# Tuning a nanobody against an XRE-family helix-turn-helix domain

The target is the XRE-family helix-turn-helix domain of a DNA-binding transcriptional regulator from Caminicella sporogenes.

Target sequence: MNINLKTLRLAGKISIKDMAKLLNISPITYSRKENGKYPFTQYEINKIIDFFEKPYEKIFNTQRHETKQEDINKLA

The site is a largely helical patch of hydrophobic and charged side chains, which a 126-residue nanobody meets mainly through its CDR2 and CDR3 loops.

Starting nanobody: QVQLVESGGGLVQAGGSLRLSCAASGRLDSDAVIGWFRQAPGKEREIVGAISWSEGITYYADSVRGRVTISRDYAQNTVYLQMNSLKPEDTAVYYCAALNKLSLRAMMELSQYKYWGQGTQVTVSS

Predicted starting complex, target first:
Amino acid sequence: MNINLKTLRLAGKISIKDMAKLLNISPITYSRKENGKYPFTQYEINKIIDFFEKPYEKIFNTQRHETKQEDINKLA
Amino acid sequence: QVQLVESGGGLVQAGGSLRLSCAASGRLDSDAVIGWFRQAPGKEREIVGAISWSEGITYYADSVRGRVTISRDYAQNTVYLQMNSLKPEDTAVYYCAALNKLSLRAMMELSQYKYWGQGTQVTVSS
Repeated sequence: MNINLKTLRLAGKISIKDMAKLLNISPITYSRKENGKYPFTQYEINKIIDFFEKPYEKIFNTQRHETKQEDINKLA
Repeated sequence: QVQLVESGGGLVQAGGSLRLSCAASGRLDSDAVIGWFRQAPGKEREIVGAISWSEGITYYADSVRGRVTISRDYAQNTVYLQMNSLKPEDTAVYYCAALNKLSLRAMMELSQYKYWGQGTQVTVSS
């Protein structure tokens, strides 16, 4: 699961449908990619980086430990 | 340079509805965002909401969420603000504005918008 991406989306009150519009993919495909079932393409990664104005590692970095509230706040 | 012209303002009773239009001159860029702002007398200009031109991604301020809808018409190069359940507190001059950067933060931030319309007055009577 791309927990940092999901956290940013939810904090911004951005729907799965709107993220799918951003990437020109279906809402189902977006949901599966956000949950880590399929990779994002480089094009999609660049669009997400530009949209949230966060570096790759702040959006797509896989946590090595359980996610804490402190870590979630740092992503903001 | 893009020029923006608002229309559709006027006097409306509380609980009523009003649709504002923002007509753009020239073509909007693929990354364009059109925002709606309002300024009540003695207050600072605040965002009402925004829409990305190409994708149709929308943002709404909490103060109006659930009562407004922003849409676009490609053929007329126009963005609409539909306002329902109007309150006297919605009385303000309403402005449309544009920026050429699709990002979540930029959509919400007044200082990011480069092109502004002249404004249209909305007055909601009790």

Structures and effects alike come from a model's predictions of the interface, not from measurements. Numbering is sequential along each chain, without an antibody scheme. Every substitution is in the nanobody, and each round is compared with the reference, the best design so far.

## 1. What does Leu104 to Glu do?

It is predicted to diminish binding sharply. Leu104 in CDR3 rests against the target's Ile14, Phe51 and Phe52 and forms a backbone hydrogen bond with Phe51. Glutamate gives no reliable pose, probably because burying a charge there is costly.

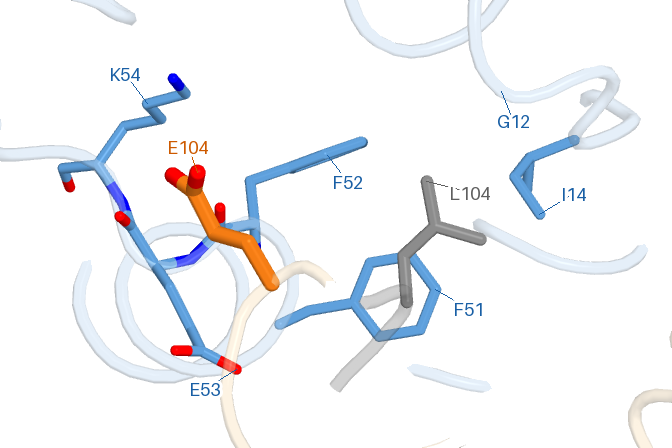
Leu104 to Glu overlaid on the earlier pose near target Ile14, Phe51 and Phe52, with the old side chain gray, the new orange and the target blue. These views use one predicted model apiece and draw its polar contacts as dashes; some don't hold up in repeat predictions, and the text doesn't count them.

## 2. How do Ile57 to Leu, Leu104 to Phe and Met107 to Phe fare?

They score far below the reference. Originally, Ile57 in CDR2 lies against target Asp18 and Leu22, while Met107 grazes target Phe51. The model cannot place the variant confidently. Phenylalanine may crowd the site, but no single substitution can be blamed.

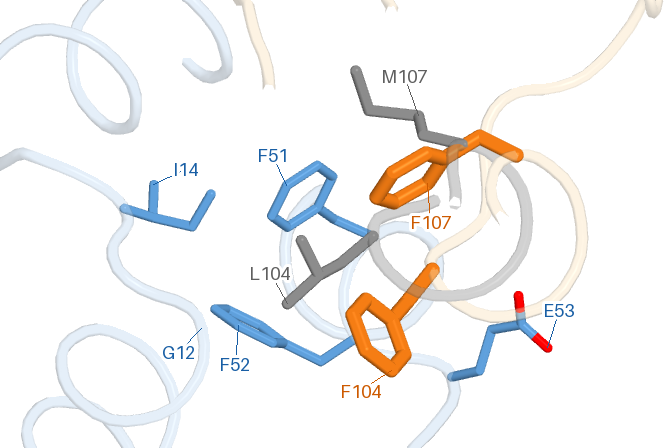
Leu104 to Phe and Met107 to Phe on the earlier pose, near target Ile14, Phe51 and Phe52.

## 3. What about Leu104 to Asn?

The nanobody is much less likely to bind, by the model, and has no dependable pose. Asparagine is near leucine's size and uncharged, so polarity alone may be enough to spoil the fit against the target's phenylalanines.

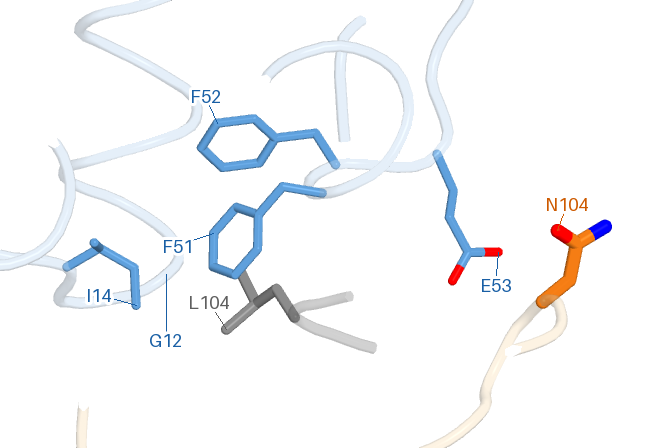
Leu104 to Asn on the earlier pose, near target Ile14, Phe51 and Phe52.

## 4. Does Met108 to Gln matter?

It is predicted to boost binding and is carried into the new reference. Neither residue makes a lasting target contact from this CDR3 position, so the contacts leave the gain unexplained.

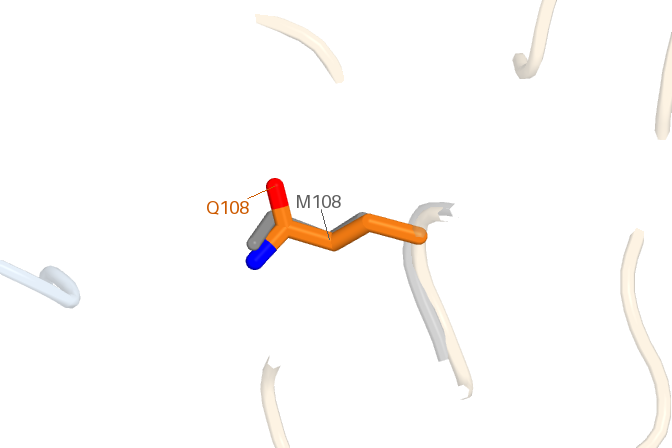
Met108 to Gln, with no target residue close enough to draw.

## 5. What comes of Ile57 to Met, Leu102 to Ser and Leu104 to Pro?

The trio is predicted to be very harmful, leaving the pose uncertain. Serine offers less hydrophobic surface to target Phe51 than Leu102 does, and proline restricts the backbone at 104. Either could matter, as could altering Ile57.

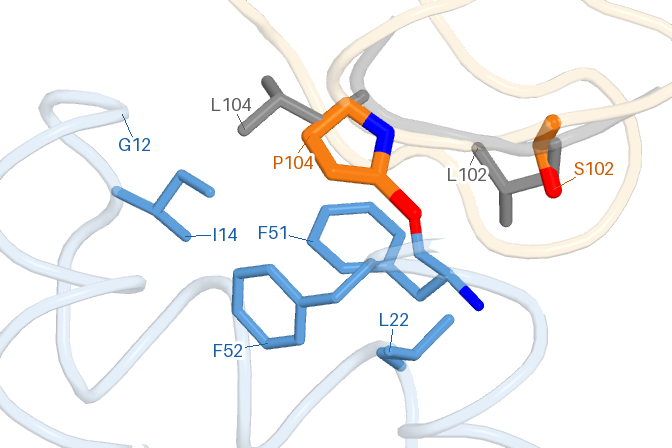
Leu104 to Pro and Leu102 to Ser, near target Ile14, Leu22, Phe51 and Phe52.

## 6. What happens with Glu55 to Ile?

It scores level with the reference and is not kept. Glu55 in CDR2 leans on target Lys21 and forms a salt bridge with target Lys47. Isoleucine gives up the bridge but touches both Lys21 and Leu22, apparently an even trade.

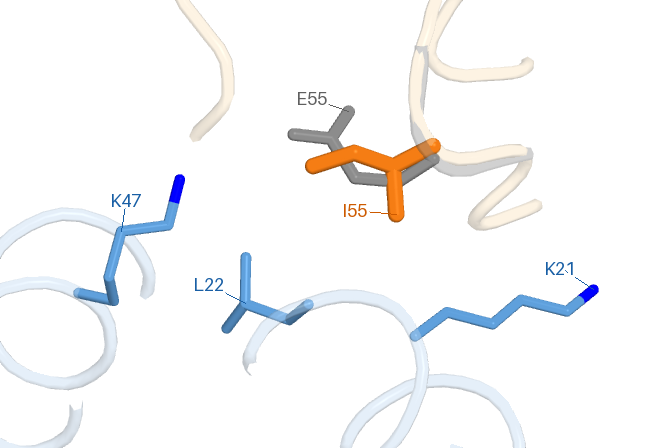
Glu55 to Ile beside target Lys21, Leu22 and Lys47.

## 7. How about Ile57 to Leu, Ser103 to Ala and Arg105 to Trp?

Predicted binding falls steeply, and no convincing pose emerges. In the reference, Ser103 hydrogen-bonds to target Glu53 and Arg105 forms a salt bridge with it. Alanine and tryptophan cannot reproduce those links, though the individual costs are unknown.

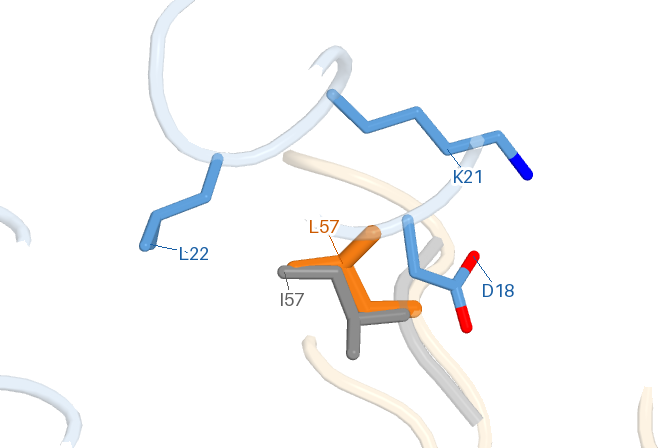
Ile57 to Leu on the earlier pose, near target Asp18, Lys21 and Leu22.

## 8. Where do Thr58 to Leu, Lys101 to Arg and Ser103 to Pro lead?

The variant scores far below the reference, with its placement unresolved. Thr58 only brushes target Asp18, and arginine retains the charge that pairs Lys101 with target Glu53. Proline, which removes a hydroxyl and stiffens CDR3, is a plausible but unproven cause.

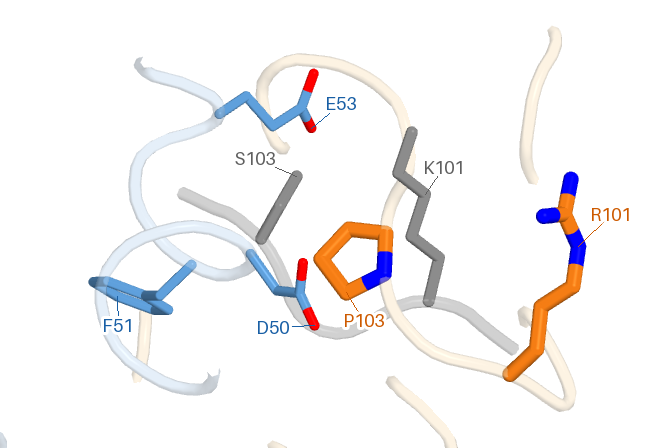
Ser103 to Pro and Lys101 to Arg on the earlier pose, near target Asp50, Phe51 and Glu53.

## 9. What does Gly56 to Asn change?

It is predicted to be harmful. Glycine skims target Asp18 and Lys21, whereas asparagine gains a backbone hydrogen bond to Lys21. Framework Arg65 also loses its like-charge encounter with target Lys13. Both look favorable, so the contacts do not explain the decline.

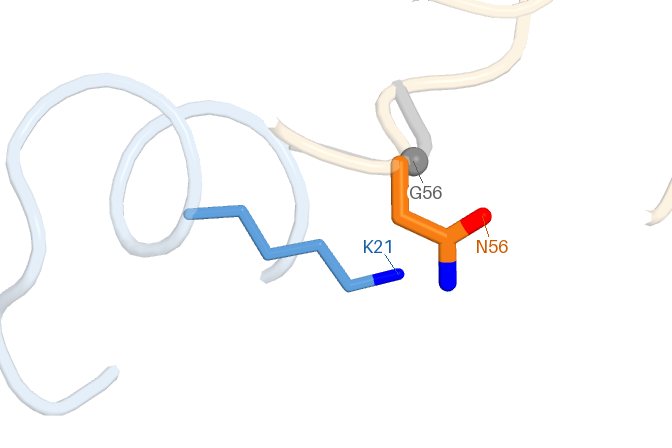
Gly56 to Asn beside target Lys21.

## 10. What is the effect of Arg105 to Asp?

Binding becomes far less likely, by the model, and no clear pose remains. An acid replaces the side chain that pairs with target Glu53, probably turning attraction into repulsion.

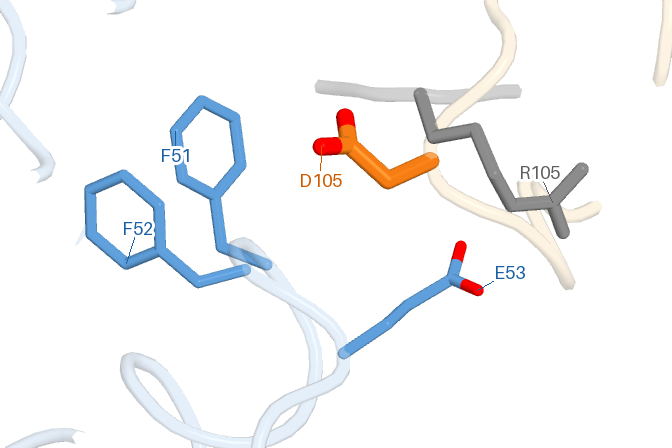
Arg105 to Asp on the earlier pose, near target Phe51, Phe52 and Glu53.

## 11. How do Gly56 to Ala, Leu102 to Asp and Arg105 to Glu compare?

Together they are predicted to diminish binding greatly. One new acid replaces a hydrophobic contact with target Phe51, and another replaces a salt bridge to target Glu53. The model settles on no pose, consistent with this edge of the site disfavoring negative charge.

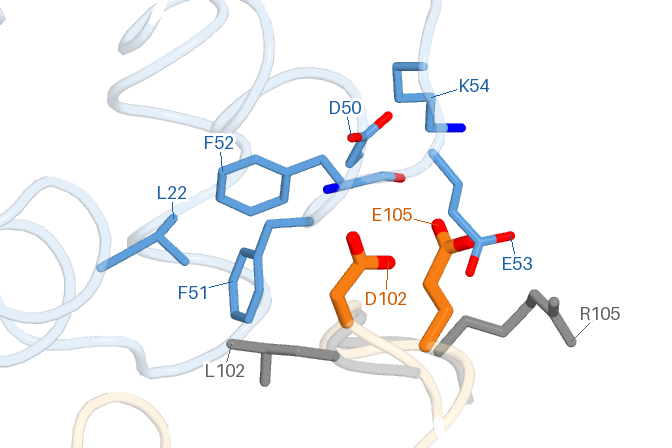
Leu102 to Asp and Arg105 to Glu on the earlier pose, near target Leu22, Phe51 and Glu53.

## 12. And Leu104 to Gln?

It scores below the reference. Glutamine retains leucine's contacts with target Ile14 and Phe51, including the backbone hydrogen bond, but loses Phe52. Being neutral and longer than asparagine, it may partly mimic leucine's packing.

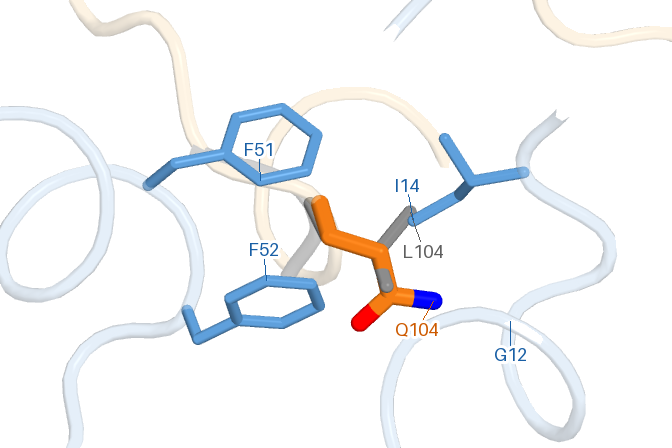
Leu104 to Gln beside target Ile14, Phe51 and Phe52.

## 13. What follows from Glu55 to Ile, Leu99 to Val and Ser103 to Thr?

The combination is predicted to be helpful, and all three join the reference. Ile55 trades target Lys21 and Lys47 for Leu22, while position 99 still has no persistent contact. Thr103 rests on target Glu53, without serine's hydrogen bond or Phe51 contact.

Elsewhere, Gln108 gains a hydrogen bond to the backbone of target Gly12, Arg65 leaves target Lys13, and Arg105 loses its bridge to Glu53. That bridge thus seems dispensable, though no one substitution can claim the gain.

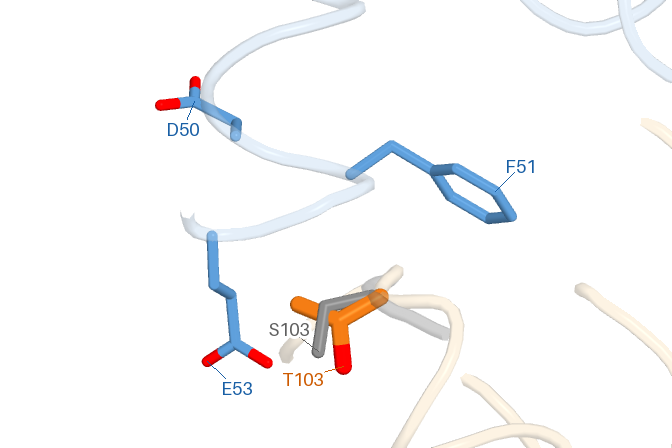
Ser103 to Thr beside target Asp50, Phe51 and Glu53.

## 14. How do Ile55 to Asp, Leu102 to His and Leu104 to Val perform?

The design is much less likely to bind, by the model, and cannot be positioned reliably. The original residues together cover target Gly12, Ile14, Leu22, Phe51 and Phe52. Two polar replacements and a shorter valine probably cover that surface poorly.

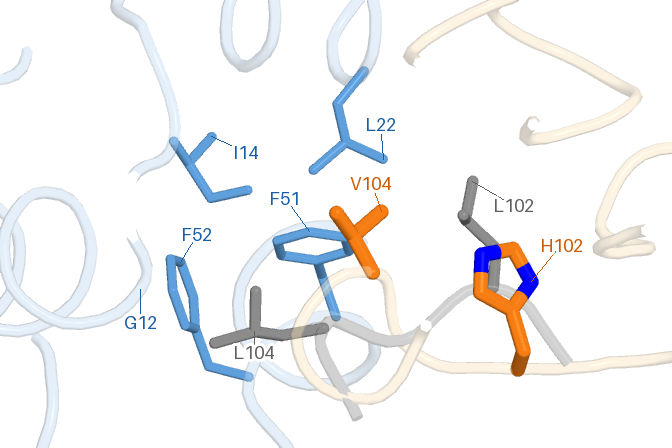
Leu104 to Val and Leu102 to His on the earlier pose, near target Ile14, Leu22, Phe51 and Phe52.

## 15. What do Gly56 to Gln, Ile57 to Leu and Lys101 to Arg bring?

They are predicted to be harmless but no improvement, so the reference stands. Gln56 adds a backbone hydrogen bond to target Lys21, Leu57 keeps target Asp18 while swapping Leu22 for Phe51, and Arg101 preserves the bridge to target Glu53. This suggests that Leu57 and Arg101 are not the main problems in rounds 2, 7 and 8.

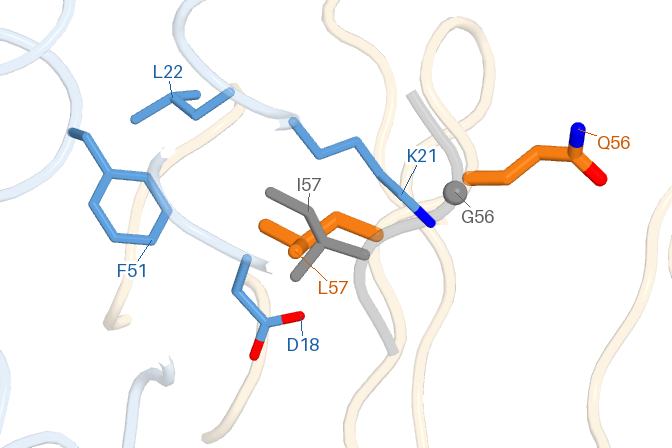
Ile57 to Leu and Gly56 to Gln, near target Asp18, Lys21, Leu22 and Phe51.

## 16. What about Ile55 to Asp, Asn100 to Asp and Thr103 to Ser?

This set scores far below the reference. Asp55 retains only a glancing contact with target Leu22 and Lys21, and position 100 has no stable contact either way. Ser103 regains target Phe51 and its hydrogen bond to Glu53, while Ile57 and Lys101 add packing. Lost hydrophobic contact or added negative charge may outweigh those gains.

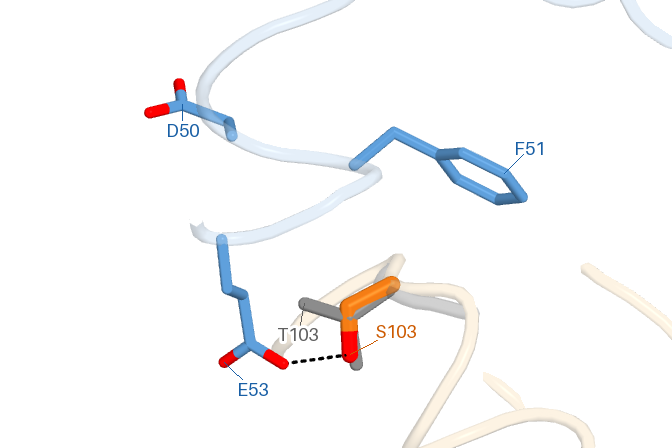
Thr103 to Ser beside target Asp50, Phe51 and Glu53.

## 17. Does Ile55 to Glu make a difference?

Predicted binding is about unchanged, and Ile55 stays. Glutamate exchanges target Leu22 for Lys21 and the Lys47 salt bridge, while Ile57 also reaches Lys21. This echoes round 6 and suggests that round 13's gain owes more to Val99, Thr103 or both.

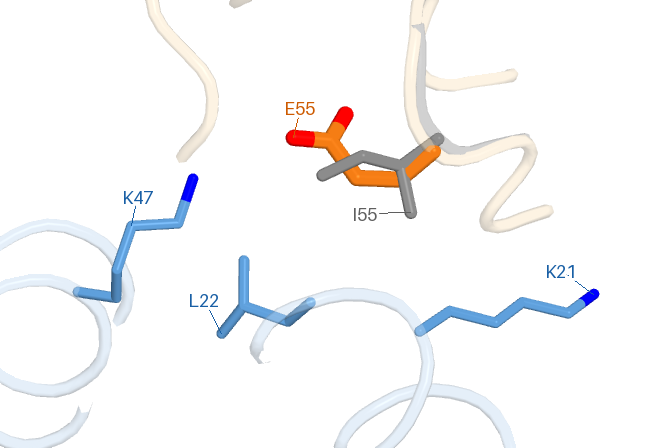
Ile55 to Glu beside target Lys21, Leu22 and Lys47.

## 18. How do Ile55 to Met, Thr58 to Tyr and Gln108 to Leu fare?

They are predicted to diminish binding. Met55 shifts from target Leu22 to Lys21, which Gly56 and Ile57 also engage, while Tyr58 remains peripheral. Leucine cannot make Gln108's hydrogen bond to target Gly12. A preference for polarity at 108 would fit round 4, but is not isolated here.

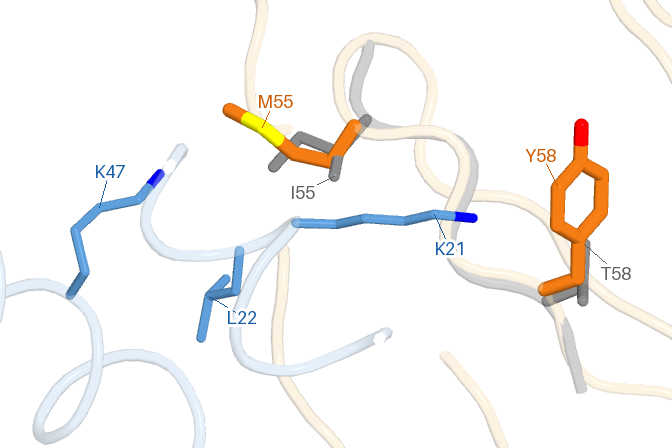
Ile55 to Met and Thr58 to Tyr, near target Lys21, Leu22 and Lys47.

## 19. What results from Ile57 to Asn, Lys101 to Asn and Arg105 to His?

They are predicted to be very harmful and yield no trustworthy pose. Ile57's hydrophobic contact with target Leu22 and Lys101's bridge to target Glu53 both lose suitable side chains. Those changes may matter more than replacing Arg105, which now only grazes Glu53.

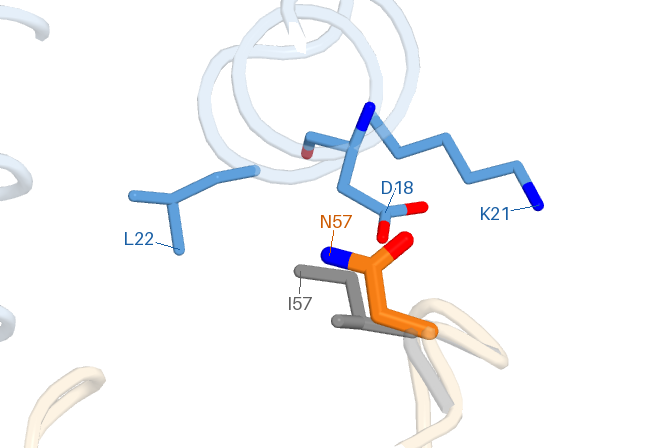
Ile57 to Asn on the earlier pose, near target Asp18, Lys21 and Leu22.

## What the target wants from a binder

The best design comes from round 13 and carries Glu55 to Ile, Leu99 to Val, Ser103 to Thr and Met108 to Gln. It scores far above the start, with a confidently predicted interface.

Final nanobody: QVQLVESGGGLVQAGGSLRLSCAASGRLDSDAVIGWFRQAPGKEREIVGAISWSIGITYYADSVRGRVTISRDYAQNTVYLQMNSLKPEDTAVYYCAAVNKLTLRAMQELSQYKYWGQGTQVTVSS

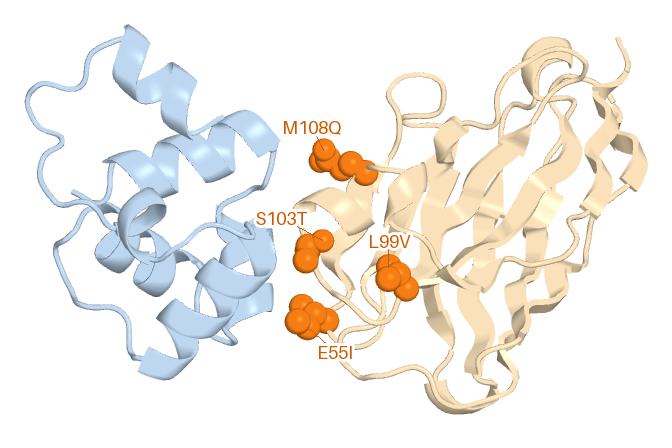
The final complex, with the target pale blue, the nanobody pale orange and side chains that differ from the start as orange spheres.

The predictions favor a hydrophobic center. The nanobody's Leu104 lies against target Gly12, Ile14, Phe51 and Phe52, with a backbone hydrogen bond to Phe51, and outscores every replacement tested alone. Leu102 covers target Leu22 and Phe51, while Ile57 meets target Asp18 and Leu22, with leucine apparently tolerated there.

Around that center, the model favors lysine or arginine at 101 to pair with target Glu53, Thr103 resting on the same residue alongside the noncontacting Val99, and Gln108 near the backbone of target Gly12. Position 55 accepts either isoleucine against target Leu22 or glutamate paired with target Lys47.

The predictions argue against polar or charged residues at 104, an acid at 105 and asparagine at 56. Prolines in CDR3 and polar residues at 57 or 102 also look risky, although they appear only in combinations.